The binder covered a surface made of two helices and nearby loops on a phospholipase D-like domain-containing protein from Bacillales.

Target sequence: MFEMGFKMATYFSPDDDTQSVFLNFIRGTNKHLRIAVYSLHLPSLIDELIELHKRGVDVALVIDHTQAHGKAEHPDVLQLISAGIPLVEGTSQKHRIMHHKFAVRDKTTVLSGSWNFSESASLENNYFDIVESSERAALFLSKWKEMWDWIRTNEPEYQEMAVARAPVNLRTTSS

The binder was a 64-residue miniprotein with two helices of its own.

Starting sequence: RPLTKEEREEYERELGKLIKRLRKVFEENAKNPMSDEEFEREVQKFVRGFERLARRFNKIAEEQ

Folding the sequences together gives this model.
């Protein structure tokens, strides 16, 4: 009864092992990953994102500016930037928090819910859905792109380490 | 030009040292919260270290 006419699964923390489900979702990325999240401080996710990026997966993130500068999150953000992963820190067009919590995998599958990408999310009462739908993925990617473009255009002062870049050939070097 | 295997491994080792130090700051802050000023100082150590490392290896990759 809980699955629709398209493939969908719902998980609830702390009952389900939501952190493992989430990390498996991320690990399963083959080509393309887009993240929009309010709070990002989960070291195992940081490791997975960097590994995906090194394998040539097209990874990019939109995150909340104020959270990004918090003591819990800022080192993780800097690690992602230093690895060369495209990332913007921003707010909304009304200058309020960017409060989404979603990931779109391979333009086909959407994870979304109340679950921030943090160690505490699995200990709190949270949920997320995983929905296999190219139509839903397109909707979420459209919103992600809209935020990405708006932030880059209107909040360039929030972007960090813009003058230094990881060497471009680290992702795909042959020995 | 692409970095050699040896150059890439050295870059990754040096970045790994910077990351390990940054992660240790994060771990220590969780146990014993530091002031905003102290935390910012530690962050800037990482930023400056990364900038030096990135410049060095981008210059190497641009040789030729």

One target helix presented Asp47 and Lys54, and the other Pro75, Leu78, Gln79 and Ser82. Target loops supplied Lys71 and the stretch around Arg165 to Leu170. The binder's first helix lay across both target helices, while its second reached from target Lys71 past Leu78 to Arg165.

All structures and binding changes here came from a computational model judging predicted interfaces, and none was measured. Each step made one or more replacements in the baseline, the best binder up to that point.

## Step 1: K5R, I19L, V43E

My read on the prediction for K5R, I19L and V43E was a probable loss in affinity. Binder Lys5, Ile19 and Val43 had rested against target Ser175, Gln79 and Leu78, respectively, but the variant could not be placed reliably. A charge beside that leucine may have been costly, though the replacements were not separated.

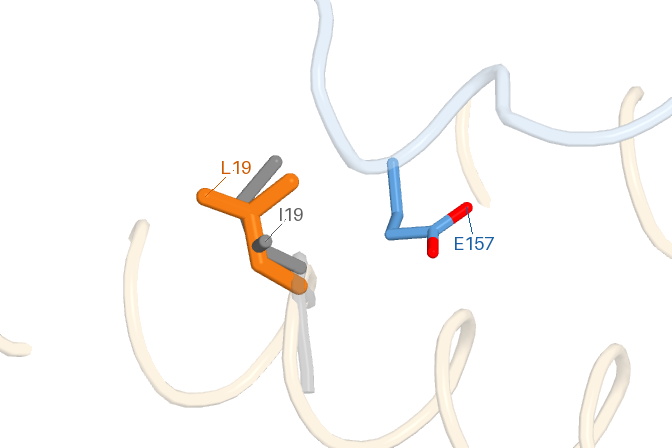
I19L with target Glu157, the old binder laid onto the new pose, showing the old side chain gray, the new one orange and the target blue. These views use one predicted model apiece and draw its polar contacts as dashes; some don't hold up in repeat predictions, and the text doesn't count them.

## Step 2: E12L

For the E12L variant, predicted binding probably deteriorated. Glu12, on the binder's first helix, had formed a salt bridge with target Lys54. Leucine cannot pair with a charge and apparently offered nothing in exchange, although the resulting pose was too uncertain to inspect.

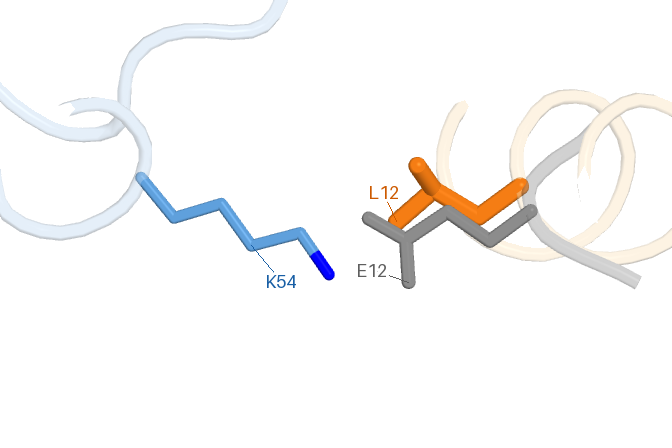
E12L with target Lys54.

## Step 3: F26V

F26V on the target was modelled as a probable improvement, and it entered the baseline. Binder Phe26 had touched target Ala72 and Pro75. Valine kept only the proline contact, while binder Arg23, a turn away on the first helix, gained packing against target Gln79. The smaller side chain perhaps let this helix settle more comfortably.

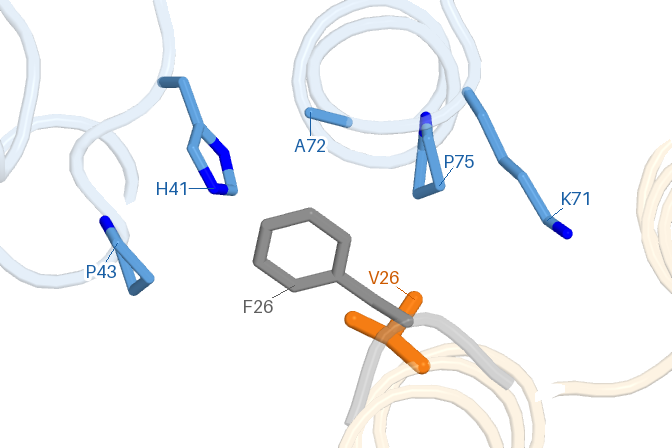
F26V with target Pro43, Lys71, Ala72 and Pro75.

## Step 4: Y11H, I19M, D36L

I read Y11H, I19M and D36L as a probable large loss in computed affinity. Binder Tyr11 had lain against target Pro167 and Leu170, binder Ile19 had met target Gln79, and binder Asp36 had paired with target Lys71. With widely spaced contacts altered together and no dependable pose, the cause remained open.

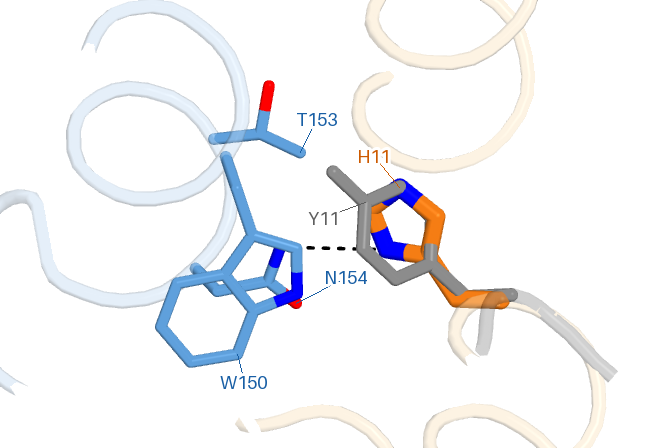
Y11H with target Trp150, Thr153 and Asn154, the old binder laid onto the new pose.

## Step 5: F39R

With F39R, modelled binding probably deteriorated sharply. Phe39, on the binder's second helix, had packed against target Lys71 and Pro75, and the variant found no convincing placement. An aromatic ring suits proline and the hydrocarbon stem of lysine, whereas arginine presumably spoiled that fit and brought like charges together.

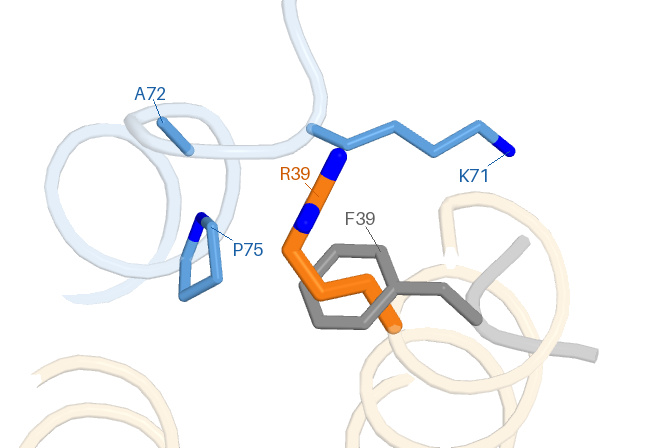
F39R with target Lys71, Ala72 and Pro75.

## Step 6: F39D

F39D was predicted to be a probable severe impairment. Aspartate might in principle have paired with target Lys71, yet the pose was again unresolved. Since both charges fared badly at binder position 39, the likelier explanation was the loss of nonpolar packing against target Lys71 and Pro75.

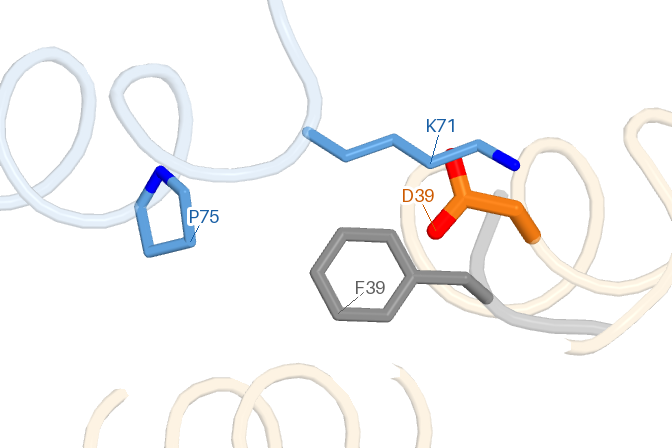
F39D with target Lys71 and Pro75.

## Step 7: N29W

My read on N29W was a probable drop in predicted affinity. Asn29, late in the binder's first helix, had only grazed target Lys71. Tryptophan packed against that lysine, as did binder Asp36, and binder Ala54 reached target Ala164. These added contacts did not explain the decline.

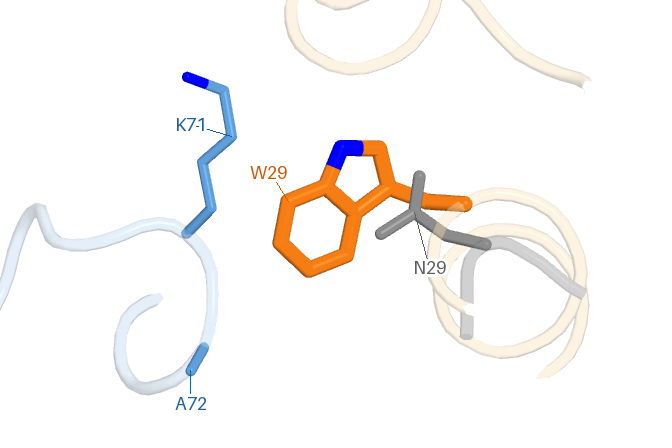
N29W with target Lys71 and Ala72.

## Step 8: N29D

For N29D, computed binding probably improved, and the variant became the baseline. Aspartate, similar in size to asparagine but negatively charged, turned a glancing contact with target Lys71 into a salt bridge. Binder Asp36 lost its own bridge to that lysine, and binder Ala54 met target Ala164. The lysine thus changed partners, perhaps to a better-placed one.

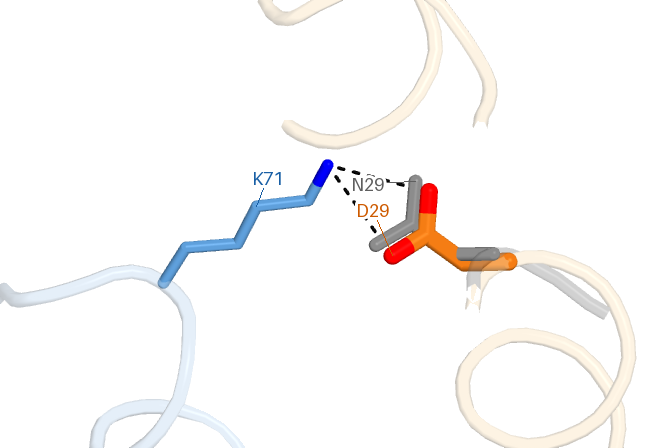
N29D with target Lys71.

## Step 9: N58E

N58E was a probable wash in the model, so the baseline stood. Asn58, on the binder's second helix, had hydrogen-bonded to the backbone of target Arg165 and touched target Pro167. Glutamate held no lasting contact, while binder Phe50 gained one with target Ala164. Either the asparagine contributed little or the new packing offset its loss.

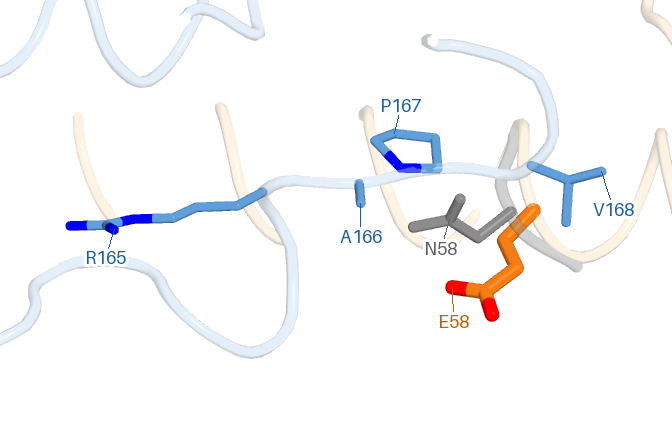
N58E with target Arg165, Ala166, Pro167 and Val168.

## Step 10: E12F, E27R, D29N

I read E12F, E27R and D29N as a probable gain in modelled affinity, and all three were carried forward. Binder Glu12 by then had no stable target contact, whereas phenylalanine lay against target Lys54 and Ala83. Binder position 27 made no steady contact before or after, and restoring Asn29 gave up its bridge to target Lys71.

The pose shifted. Binder Arg8 gained hydrogen bonds to the target backbone at Lys54 and Leu170, and binder Tyr11 to that at Ser82. Binder Val47 and Phe50 left target Met161, and binder Arg23 lost its packing against target Gln79. The new ring was a plausible contributor, but its share was not isolated.

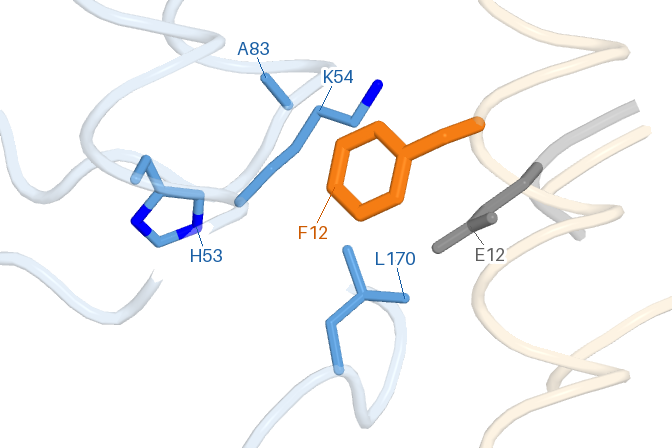
E12F with target His53, Lys54, Ala83 and Leu170.

## Step 11: L22R

For the L22R variant, predicted binding probably worsened greatly. Leu22, on the binder's first helix, had sat against target Pro75 and Gln79, and with arginine no trustworthy pose emerged. A long, charged side chain was presumably hard to accommodate where a compact nonpolar one had fitted.

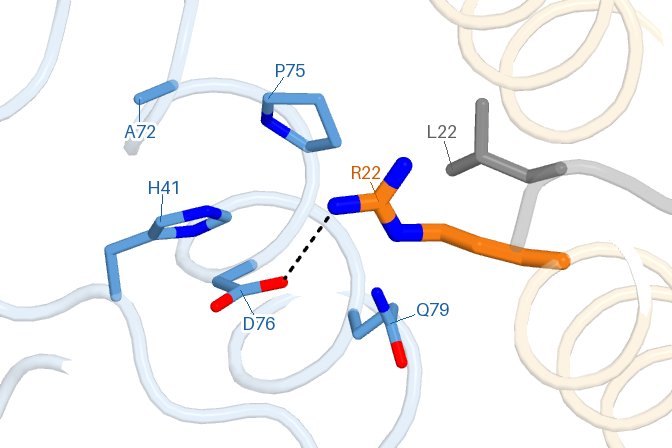
L22R with target Pro75, Asp76 and Gln79.

## Step 12: I19F, V26L, F50H

Together, I19F, V26L and F50H were computed to be a probable impairment. Binder Phe19 kept the contact with target Gln79 and added target Ile50, while binder Leu26 still met target Pro75. Binder His50 retained target Ser82 and Arg165, adding packing and a backbone hydrogen bond at target Ala164. The richer contacts neither accounted for the result nor singled out a replacement.

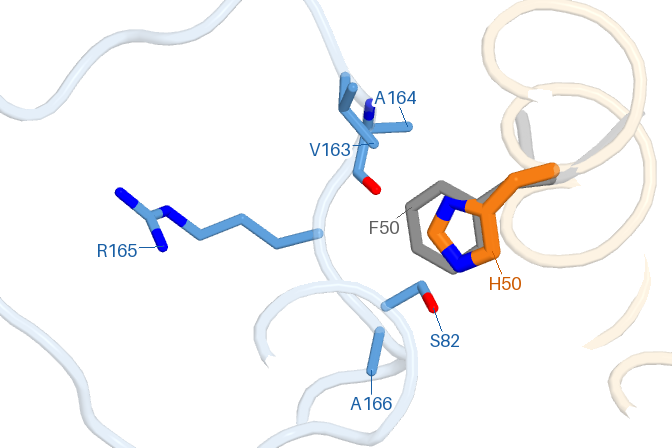
F50H with target Ser82, Ala164 and Arg165.

## Step 13: L22Y, R23K, N29V

My read on L22Y, R23K and N29V was a probable steep fall in predicted affinity. Binder Arg23 had formed a salt bridge with target Asp47 and hydrogen bonds with target Gln79 and the Pro43 backbone. Lysine kept only the bridge. Binder Tyr22 held target Pro75 but lost Gln79, binder Val29 had no steady partner, and binder Phe46 left target Ser82. The cost may have been spread over several of these losses.

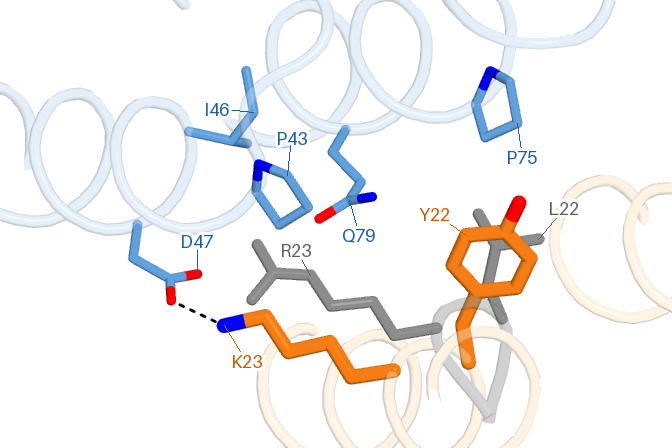
R23K and L22Y with target Pro43, Asp47, Pro75 and Gln79.

## Step 14: F50L

With F50L, modelled binding probably weakened. On the binder's second helix, leucine touched target Ser82 and Arg165 just as phenylalanine had, and binder Phe57 gained target Val168. The partners alone gave no explanation, though a broad, flat ring may cover this surface better than a branched chain.

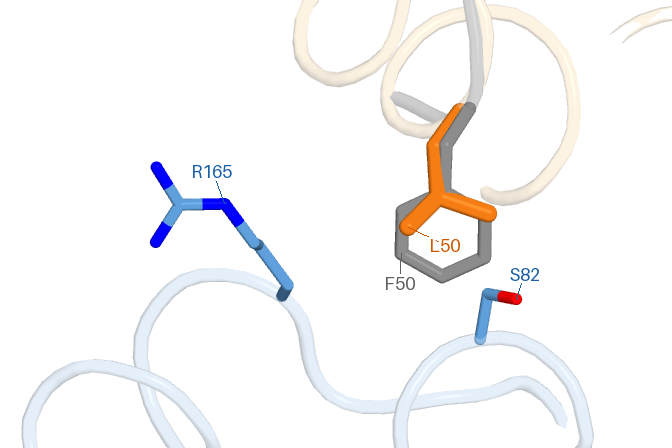
F50L with target Ser82 and Arg165.

## Step 15: P2N, Y11W, R23D

P2N, Y11W and R23D were modelled as a probable major impairment. No reliable pose remained. Binder Pro2 had merely brushed target Asn169 and Arg171, so the other replacements were likelier causes. Tryptophan lacks the hydroxyl with which binder Tyr11 could bond to the target backbone at Ser82, and binder Asp23 would face the like charge of target Asp47.

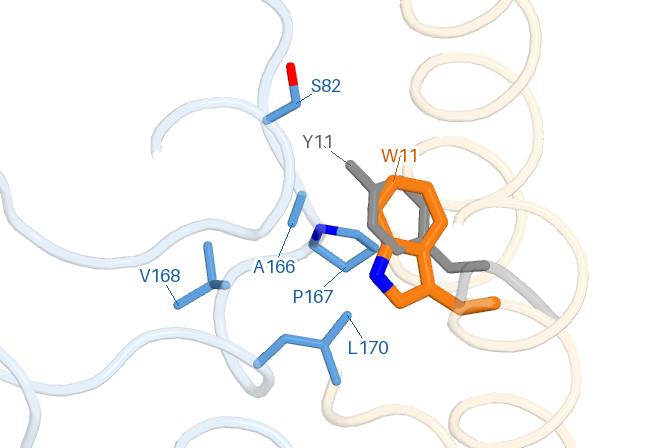
Y11W with target Ser82, Pro167, Val168 and Leu170.

## Step 16: R23H

I read R23H as a probable loss in computed affinity. Histidine preserved the hydrogen bond to target Gln79 but lost the links to target Asp47 and the Pro43 backbone. Being shorter and mostly neutral, it apparently could not match arginine, whose charged tip can engage several partners at once.

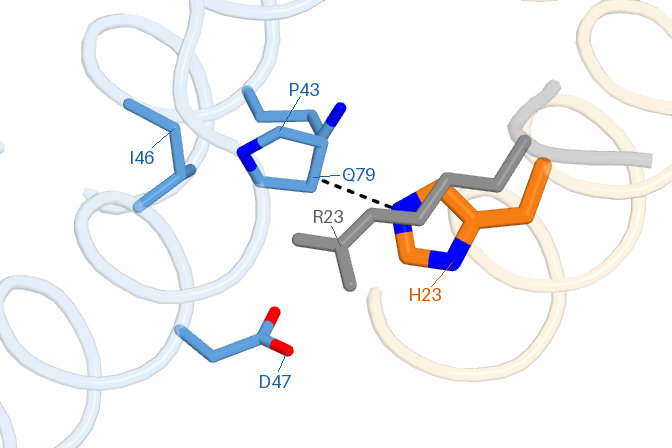
R23H with target Pro43, Ile46, Asp47 and Gln79.

## Step 17: L3I, Y11L, V43M

For L3I, Y11L and V43M, predicted binding probably deteriorated markedly. Binder Leu11 kept target Leu170 but lost target Val168 and the bond to Ser82. Binder position 3 remained peripheral, while binder Met43 packed against target His74, Pro75 and Leu78, a patch valine had only skimmed.

The pose moved, bringing binder contacts to target Lys71 and Met161, but binder Arg8 lost its bonds to the target backbone and binder Phe12 left target Lys54. The tyrosine may have helped hold that arrangement together.

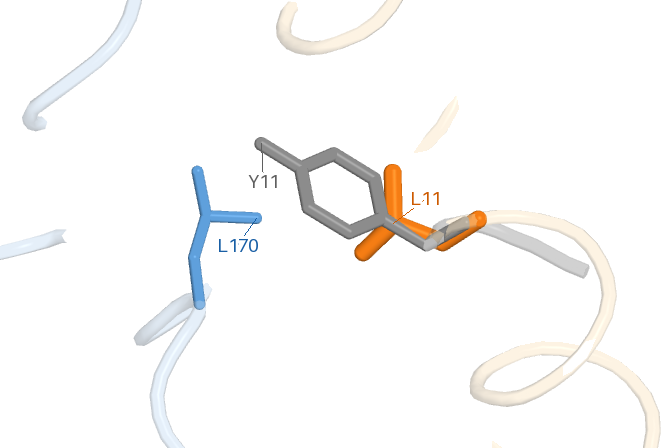
Y11L with target Leu170, the old binder laid onto the new pose.

## Step 18: F12I

F12I on the target was predicted to be a probable large impairment. Isoleucine touched target Leu170 instead of Lys54 and Ala83. Along the first helix, binder Arg8, Leu15 and Leu22 lost links to target Lys54, Ala83 and Gln79, respectively. This suggested that the ring helped seat the helix in a way that hydrophobicity alone could not.

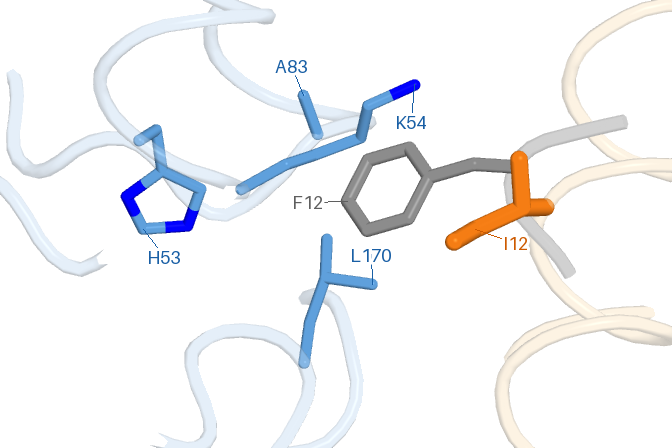
F12I with target His53, Lys54, Ala83 and Leu170.

## Step 19: Y11K

My read on Y11K was a probable heavy loss in modelled affinity. Binder Tyr11 had combined a hydrogen bond to the backbone of target Ser82 with packing against target Val168 and Leu170. The variant could not be positioned with confidence, plausibly because flexible, charged lysine was a poor substitute in both roles.

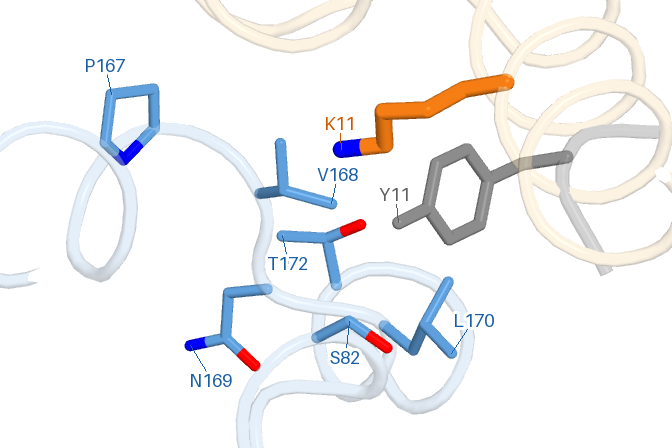
Y11K with target Ser82, Val168 and Leu170.

## The design and its lessons

The best design was the baseline from step 10, which differed from the start by E12F, F26V and E27R. Its predicted binding was far better than that of the start, and its interface was modelled with confidence.

Final sequence: RPLTKEEREEYFRELGKLIKRLRKVVRENAKNPMSDEEFEREVQKFVRGFERLARRFNKIAEEQ

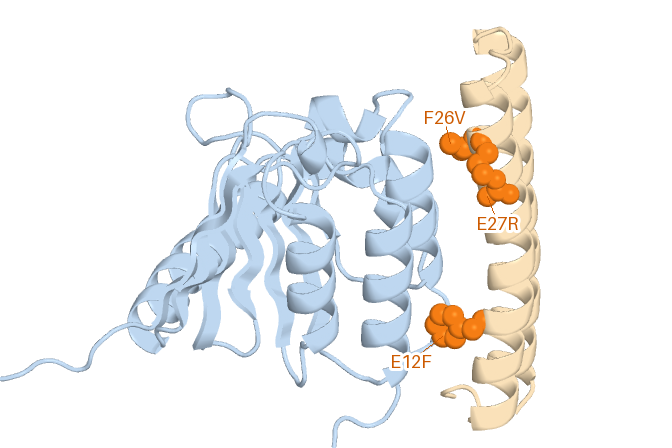
The whole final complex, with the target pale blue, the binder pale orange and the side chains that differ from the start as orange spheres.

On the binder's first helix, the predictions favored tyrosine at position 11, linking target Ser82 to the Val168 and Leu170 loop, and phenylalanine at 12, against target Lys54 and Ala83. Beside target Pro75 they preferred modest nonpolar side chains, leucine at 22 and valine at 26. At 23 they favored arginine, spanning target Pro43, Asp47 and Gln79.

On the second helix, they favored phenylalanine at 39, against target Lys71 and Pro75, and at 50, against target Ser82 and Arg165. An acidic partner for target Lys71 could come from binder position 29 or 36.

The predictions argued against charge at binder positions 11, 22 and 39, branched aliphatic side chains at 12 and 50, histidine at 23 and tryptophan at 29. Overall, they favored well-fitted rings, compact nonpolar packing and a well-connected arginine over simply adding contacts.